Interviewer: A loop isoleucine, with binder leucines resting against it, marks this site on a DUF6894 domain-containing protein from Hyphomicrobiales. The binder is a nanobody, numbered sequentially along its chain.

The target sequence is MTHYFIDTFDGMLDVRDGIGAEFASYDRACAEARRAVRDMIRDYTDDGGSRPISVSVRNRDGKTVYALRLDLSESFDRDD

The starting nanobody is QVQLQESGGGLVQAGGSLRLSCAASGYSFRILNWGWYRQAPGKEREFVAAILFFGSTLYADSVKGRFTISRDNAKNTVYLQMNSLKPEDTAVYYCAASRDLGRPPDYWGQGTQVTVSS

A model of the two together, with the target as the first chain:
């Protein structure tokens, strides 16, 4: 088990994980961070803007050891 | 902007139960860390419970086994189930949201009174 911290940005707020959690492996921590991105997409508003969503995994030394950024953009040609 | 409103407080006899609710509005409900704090008259506000984005929970030693924090992402609502209440649990209870649990909460509710009579 290894301790990692998962920080998030949902396009509106940055949230720092000051507690962290024990993970069976580095790969498991990265998988959990990826799942967090999928969950944040579910909350994404239909406001027509482009907003980045991101996640990062930090180790005990404070080093970022994984990061994922998703840039979501929409294009509209209104059918009035 | 994140706004919080507590409800569910009241008067209860020792040994009883109450369920507090915190209705949140604004953005980022899912990724924020949610918590409950309480303040008895003449005392400093103290931590009660928190629930993190990934589902981990933290409790003050004085409430472990009696209180349960939970959340419902579909309703943007955080709950505190309080069982086996004691007179020393009497306080104003505040819902709070934090961008970093290592620092004071960023957003606070107005508070709801819980009074436990003997």
């Amino acid at each position: 088990m290894t301790h990692y911290f998962i920080d998030t940005f949902d396009g509106m707020l940055d949230v720092r994980d000051g507690i962290g959690a024990e993970f069976a492996s580095y790969d498991r921590a990265c998988a959990e961070a990826r799942r967090a991105v999928r969950d944040m997409i579910r909350d994404y508003t239909d406001d027509g803007g482009s907003r980045p969503i991101s996640v990062s995994v930090r180790n005990r030394d404070g080093k970022t050891v994984y990061a994922l950024r998703l840039d979501l953009s929409e294009s509209f040609d209104r059918d009035d | 902007q994140v706004q919080l409103q507590e409800s569910g407080g009241g008067l209860v006899q020792a040994g009883g139960s109450l369920r507090l609710s915190c209705a949140a509005s604004g953005y980022s409900f899912r990724i924020l860390n949610w918590g409950w704090y309480r303040q008895a008259p003449g005392k400093e506000r103290e931590f009660v419970a928190a629930i993190l984005f990934f589902g981990s929970t933290l409790y003050a030693d004085s409430v472990k086994g009696r209180f349960t924090i939970s959340r419902d992402n579909a309703k943007n609502t955080v709950y505190l189930q309080m069982n086996s209440l004691k007179p020393e649990d009497t306080a104003v209870y505040y819902c709070a949201a934090s961008r970093d649990l290592g620092r004071p909460p960023d957003y606070w509710g107005q508070g709801t009174q819980v009074t436990v009579s003997s």

What kind of evidence do we have?

Designer: Every structure and outcome here is computed, with no affinity measured. Each variant is compared with the template, meaning the best design so far.

Interviewer: In CDR1, Leu32 packs against target Leu13. What does L32F do?

Designer: It is predicted to be strongly deleterious. The variant has no reliable binding pose, perhaps because the ring is too bulky for this spot.

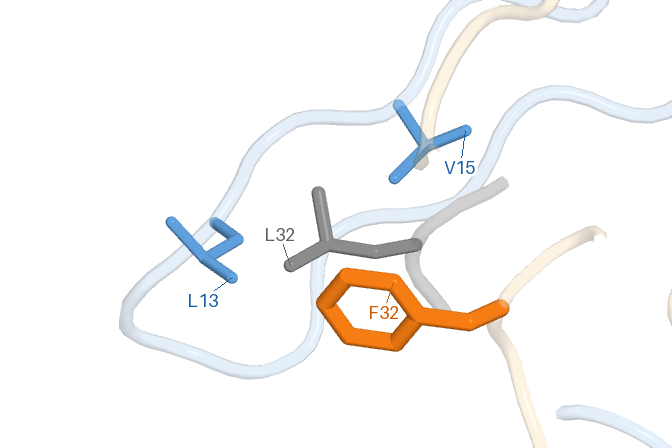
L32F beside target Leu13 and Val15, with the old side chain gray, the new one orange and target residues blue. The close-ups each come from a single predicted structure, whose polar contacts are dashed; the text follows the consensus of the predictions, so the two can differ.

Interviewer: Arg99 in CDR3 hydrogen-bonds to the backbone of target Asp14 and pairs backbone to backbone with target Arg16. What about R99N?

Designer: That edit is predicted to be deleterious. No dependable pose emerges, so I can only suggest that asparagine lacks arginine's reach along the target strand.

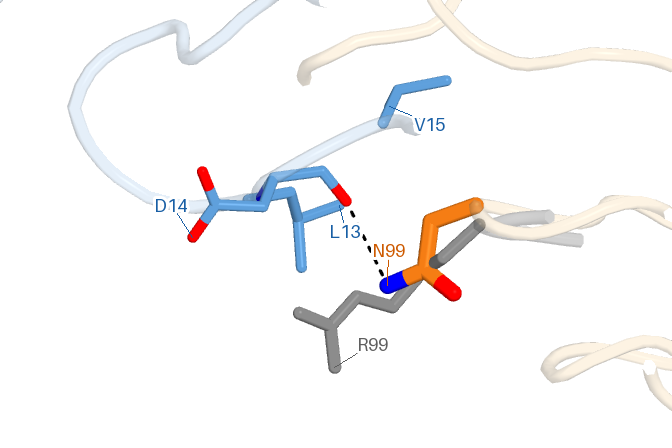
R99N with target Leu13, Asp14 and Val15.

Interviewer: Also in CDR3, Leu101 rests on that loop isoleucine, target Ile19. How does L101N fare?

Designer: It is predicted to be beneficial and becomes the template. Asn101 still touches Ile19 and hydrogen-bonds to target Asp17 and the backbone of Arg16, Gly18 and Ile19. An amide probably satisfies polar loop groups that leucine cannot. Elsewhere, binder Leu52 leaves Ile19 and Arg99 loses its bond to Asp14.

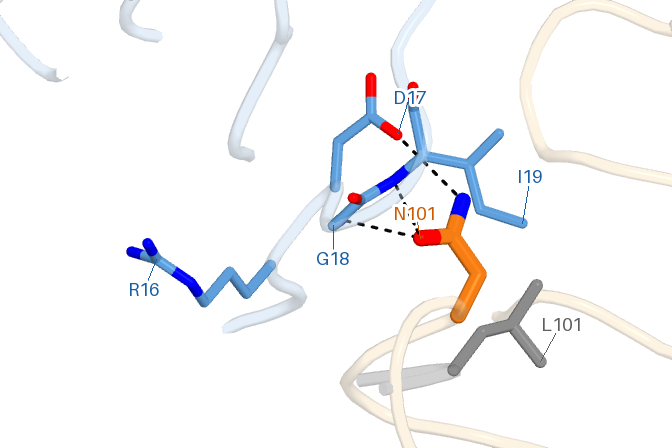
L101N with target Arg16, Asp17, Gly18 and Ile19.

Interviewer: Back at Leu32, against target Leu13, what happens with L32Y?

Designer: This is predicted to be strongly deleterious, again without a credible pose. Both aromatic replacements fare badly, which suggests limited room.

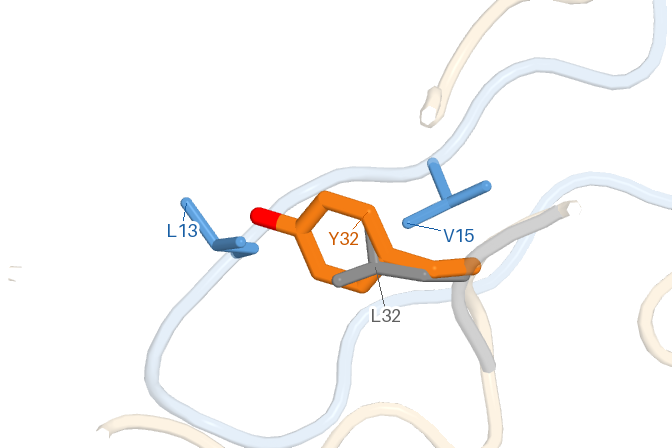
L32Y laid onto the template's pose, with target Leu13 and Val15.

Interviewer: Leu58 in CDR2 only grazes target Ile19. And L58W?

Designer: The edit is predicted to be neutral, so leucine stays. Tryptophan makes no lasting contact with the target, and the position seems peripheral.

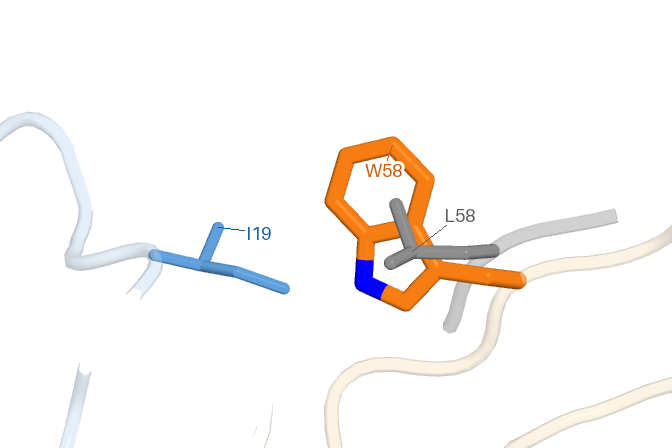
L58W near target Ile19.

Interviewer: Asn101 hydrogen-bonds along the target loop from Arg16 to Ile19. What does N101V do?

Designer: It is predicted to be strongly deleterious. Valine retains only the packing on Ile19, and the hydrogen bonds disappear. With leucine also trailing asparagine, hydrophobic contact alone appears insufficient here.

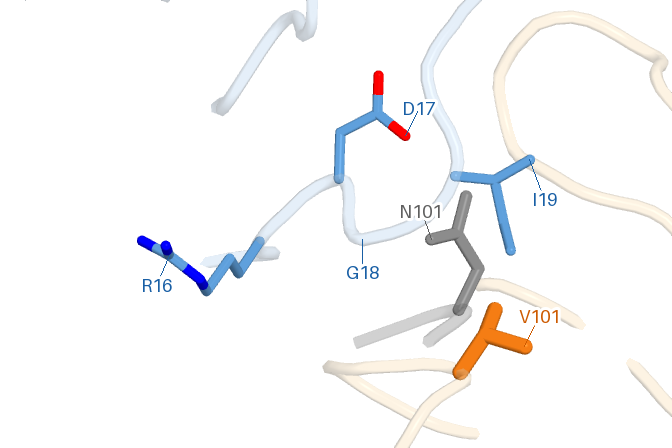
N101V with target Arg16, Asp17, Gly18 and Ile19.

Interviewer: Leu52 in CDR2 now has no stable target contact. What comes of L52N?

Designer: It is predicted to be beneficial and is carried forward. Asn52 hydrogen-bonds to target Asp17, while Asn101 gives up its bonds to Asp17 and Ile19. Binder Asn33 gains a bond to the target's Arg16 backbone, and binder Phe54 reaches target Gly20 and Phe23. A polar residue may sit more comfortably beside this loop than an idle leucine.

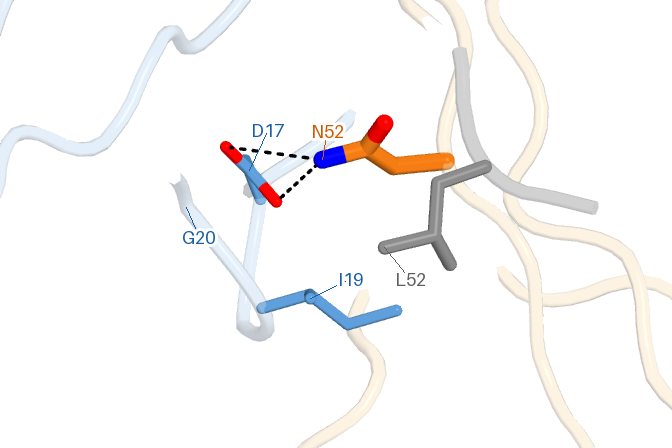
L52N with target Asp17, Ile19 and Gly20.

Interviewer: Ile31 in CDR1 packs against target Thr8, Asp10, Val15 and Met40. What about I31G?

Designer: That is predicted to be strongly deleterious. Glycine scarcely reaches Thr8 and Val15, and binder Ser28 comes off target Leu13. Removing the side chain probably leaves a hollow between the target's strands and helix.

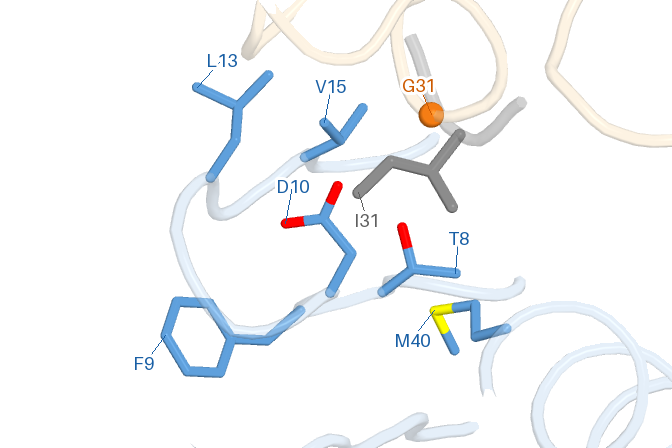
I31G with target Thr8, Phe9, Asp10, Leu13, Val15 and Met40.

Interviewer: And I31N, replacing the same isoleucine in that pocket?

Designer: This one is predicted to be neutral, and the template keeps isoleucine. Asparagine packs on target Thr8 and Met40 and hydrogen-bonds to Thr8. Filling the space seems to matter more than being hydrophobic.

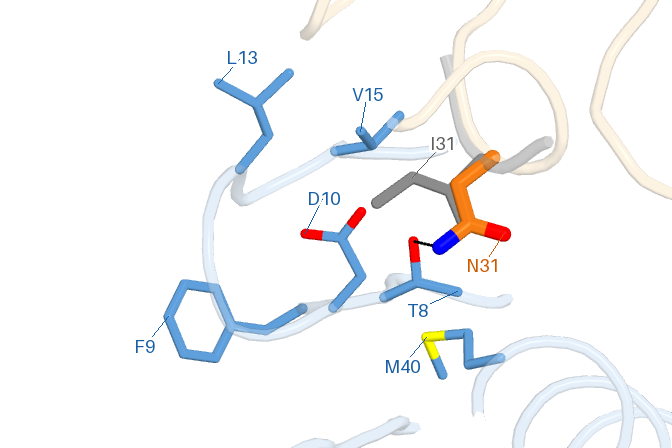
I31N with target Thr8, Phe9, Asp10, Leu13, Val15 and Met40.

Interviewer: Ser28 in CDR1 hydrogen-bonds to target Asp10 and touches Leu13. How does S28D fare?

Designer: It is predicted to be strongly deleterious. The new carboxylate lies near target Asp10 and Asp43, so repulsion likely replaces the hydrogen bond. Binder Arg30 also loses its packing on Asp43.

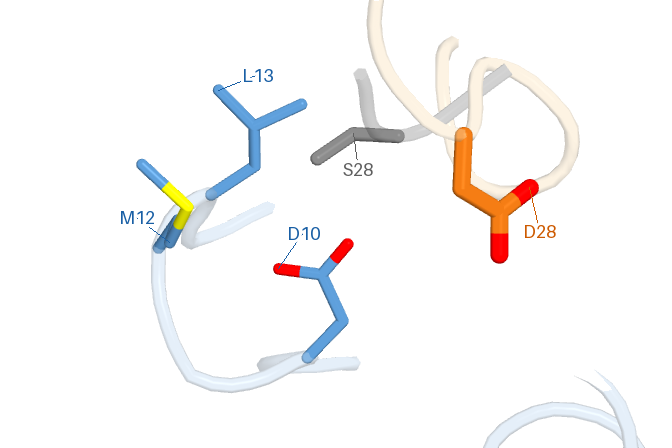
S28D with target Asp10, Met12 and Leu13.

Interviewer: Ser56 in CDR2 touches target Ile19 and hydrogen-bonds to the Gly20 backbone. What does S56H do?

Designer: It is predicted to be neutral and is not kept. Histidine merely brushes target Ala21 and Glu32, and binder Asn52 lets go of Asp17. Binder Phe53 and Phe54 gain contacts on the target helix, which may compensate.

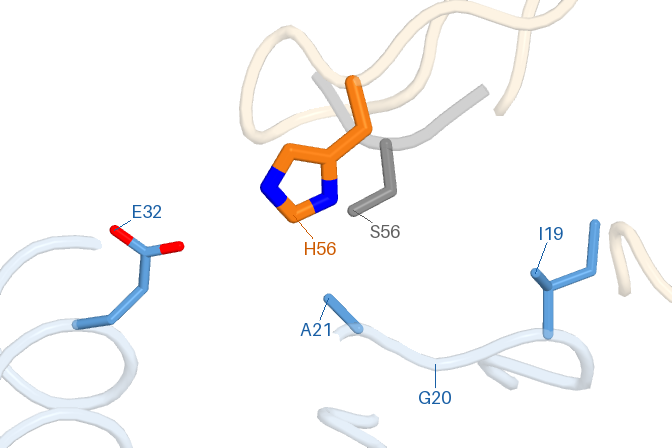
S56H with target Ile19, Gly20, Ala21 and Glu32.

Interviewer: Asn52 hydrogen-bonds to target Asp17. What about N52D?

Designer: The swap is predicted to be neutral, so asparagine remains. Aspartate has no persistent target contact, while binder Phe53 gains target Asp39 and Met40. The bond to Asp17 looks dispensable, so it is unlikely to explain the whole benefit of L52N.

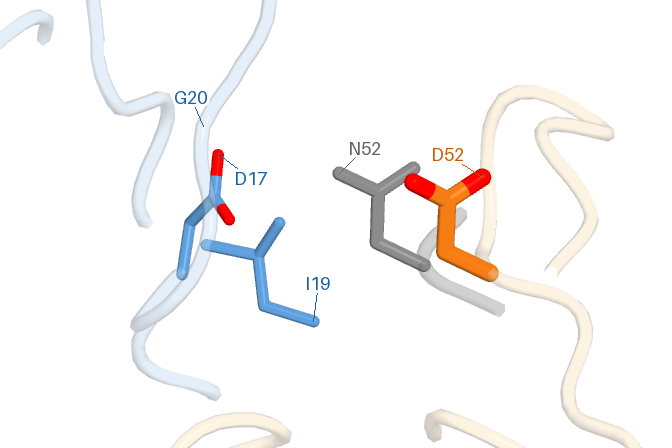
N52D with target Asp17, Ile19 and Gly20.

Interviewer: Arg99 now lies against target Leu13 and still pairs with the Arg16 backbone. What happens with R99Y?

Designer: It is predicted to be deleterious. Tyrosine preserves both interactions, so the contacts don't explain the drop. Since asparagine also falls short, arginine's positive charge may help near this acidic target surface.

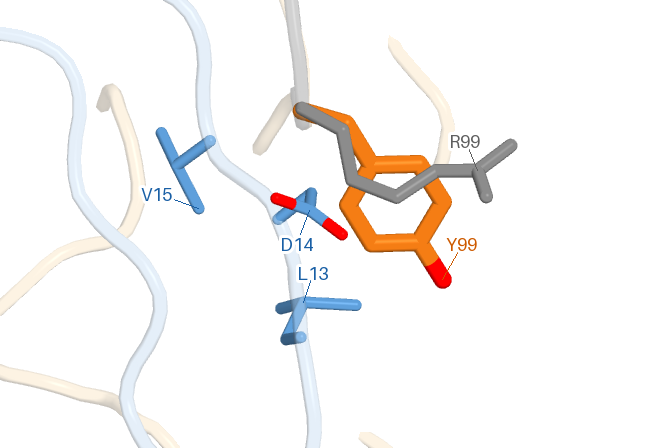
R99Y with target Leu13, Asp14 and Val15.

Interviewer: Returning to Ser56, which meets target Ile19 and Gly20, how does S56N fare?

Designer: Here the edit is predicted to be neutral, leaving serine in place. Asparagine only skims target Ile19, Gly20 and Ala21, and binder Phe53 and Phe54 again gain helix contacts. Serine's hydrogen bond seems optional.

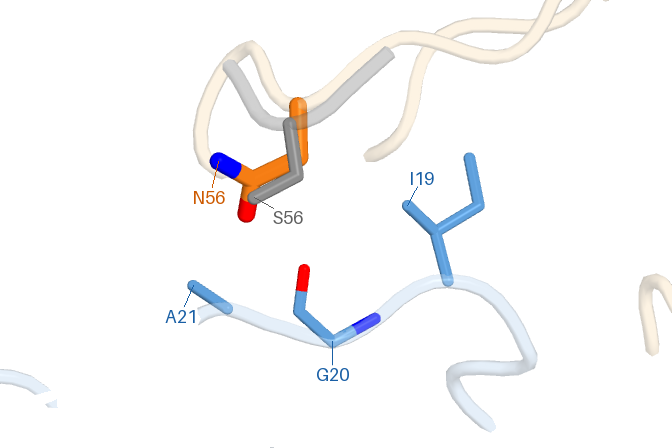
S56N with target Ile19, Gly20 and Ala21.

Interviewer: Arg30 in CDR1 forms a salt bridge with target Asp43 and hydrogen-bonds to the Asp39 backbone, though it sits near target Arg42. And R30V?

Designer: It is predicted to be strongly deleterious. Valine still packs on both aspartates but makes neither polar interaction. Those interactions probably outweigh any repulsion from Arg42.

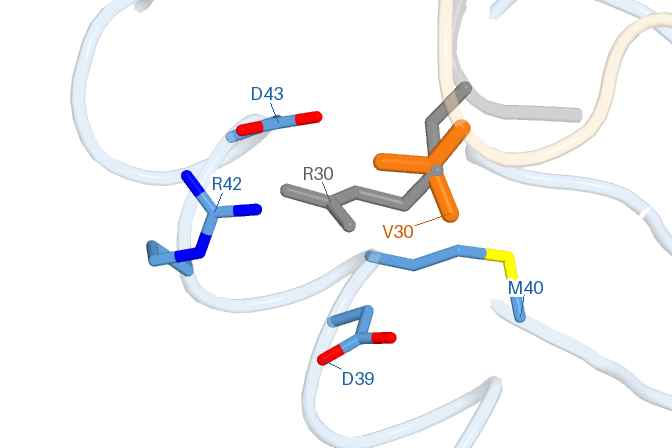
R30V with target Asp39, Met40, Arg42 and Asp43.

Interviewer: What does S28G do, given Ser28's bond to target Asp10 and its contact with Leu13?

Designer: That edit is predicted to be deleterious, though less severely than S28D. Glycine hardly touches Leu13. Binder Tyr27 takes up a bond to Asp10, but Ile31 loses target Thr8, suggesting that serine helps position CDR1.

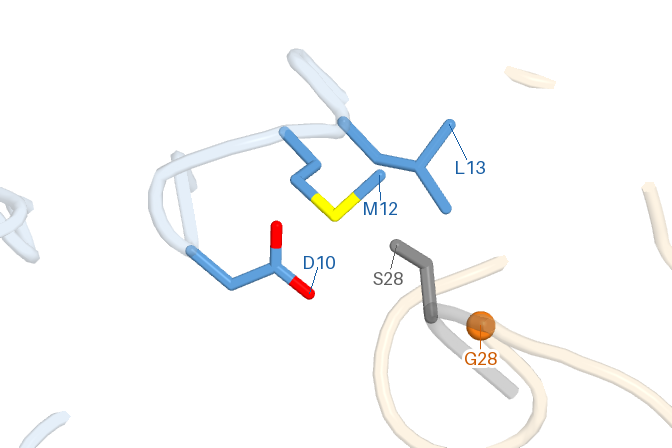
S28G with target Asp10, Met12 and Leu13.

Interviewer: Asn33 in CDR1 hydrogen-bonds to the backbone of target Arg16. What about N33I?

Designer: It is predicted to be beneficial, and the variant becomes the template. Isoleucine gives up that bond and packs on target Val15. Covering this nonpolar strand residue is apparently worth more than the hydrogen bond.

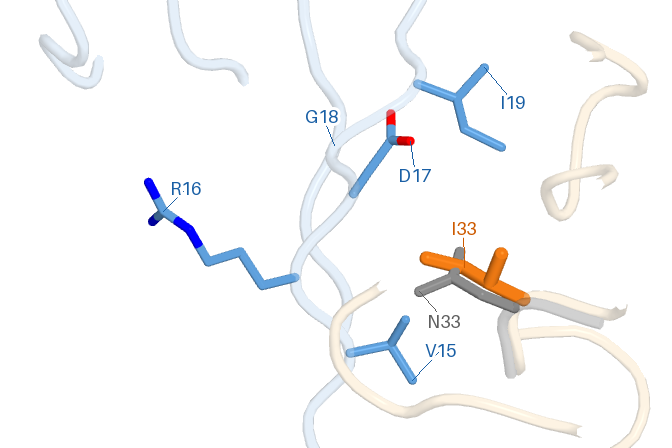
N33I with target Val15, Arg16, Asp17, Gly18 and Ile19.

Interviewer: Tyr27 in CDR1 lies against target Met12 and Leu13. How does Y27F fare?

Designer: It is predicted to be neutral, and tyrosine stays. Phenylalanine makes the same contacts, so the hydroxyl seems to add little.

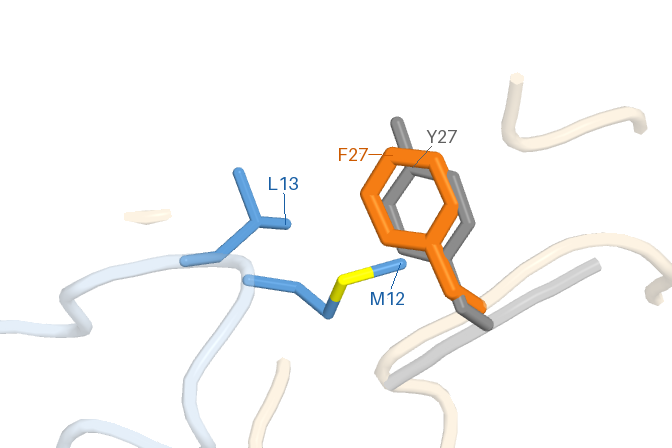
Y27F with target Met12 and Leu13.

Interviewer: Which design is best overall?

Designer: The one carrying L101N, L52N and N33I. Its modelled interface is confident, and it is predicted to be far better than the start.

Its sequence is QVQLQESGGGLVQAGGSLRLSCAASGYSFRILIWGWYRQAPGKEREFVAAINFFGSTLYADSVKGRFTISRDNAKNTVYLQMNSLKPEDTAVYYCAASRDNGRPPDYWGQGTQVTVSS

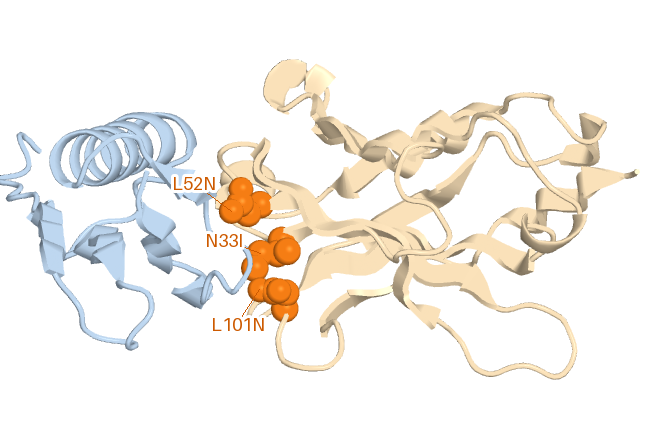
The final complex, with the target pale blue, the binder pale orange and side chains that differ from the start as orange spheres.

Interviewer: What does this target want from a binder?

Designer: The predictions favor a snug CDR1 over the target's strands: Leu32 on Leu13, Ile33 on Val15, and a space-filling isoleucine or asparagine at position 31. Facing the target's acids, they favor Ser28 at Asp10 and Arg30 at Asp43. Along the target loop, they favor Arg99, a hydrogen-bonding Asn101 and a small polar residue at position 52.

Binder Phe53 and Phe54 pack between the target's strands and helix, though no variant tests them. Binder positions 27, 56 and 58 tolerate the replacements tried. The predictions argue against aromatic rings at 32, glycine at 28 or 31, a negative charge at 28, small hydrophobic side chains at 101, and giving up the arginine at 30 or 99.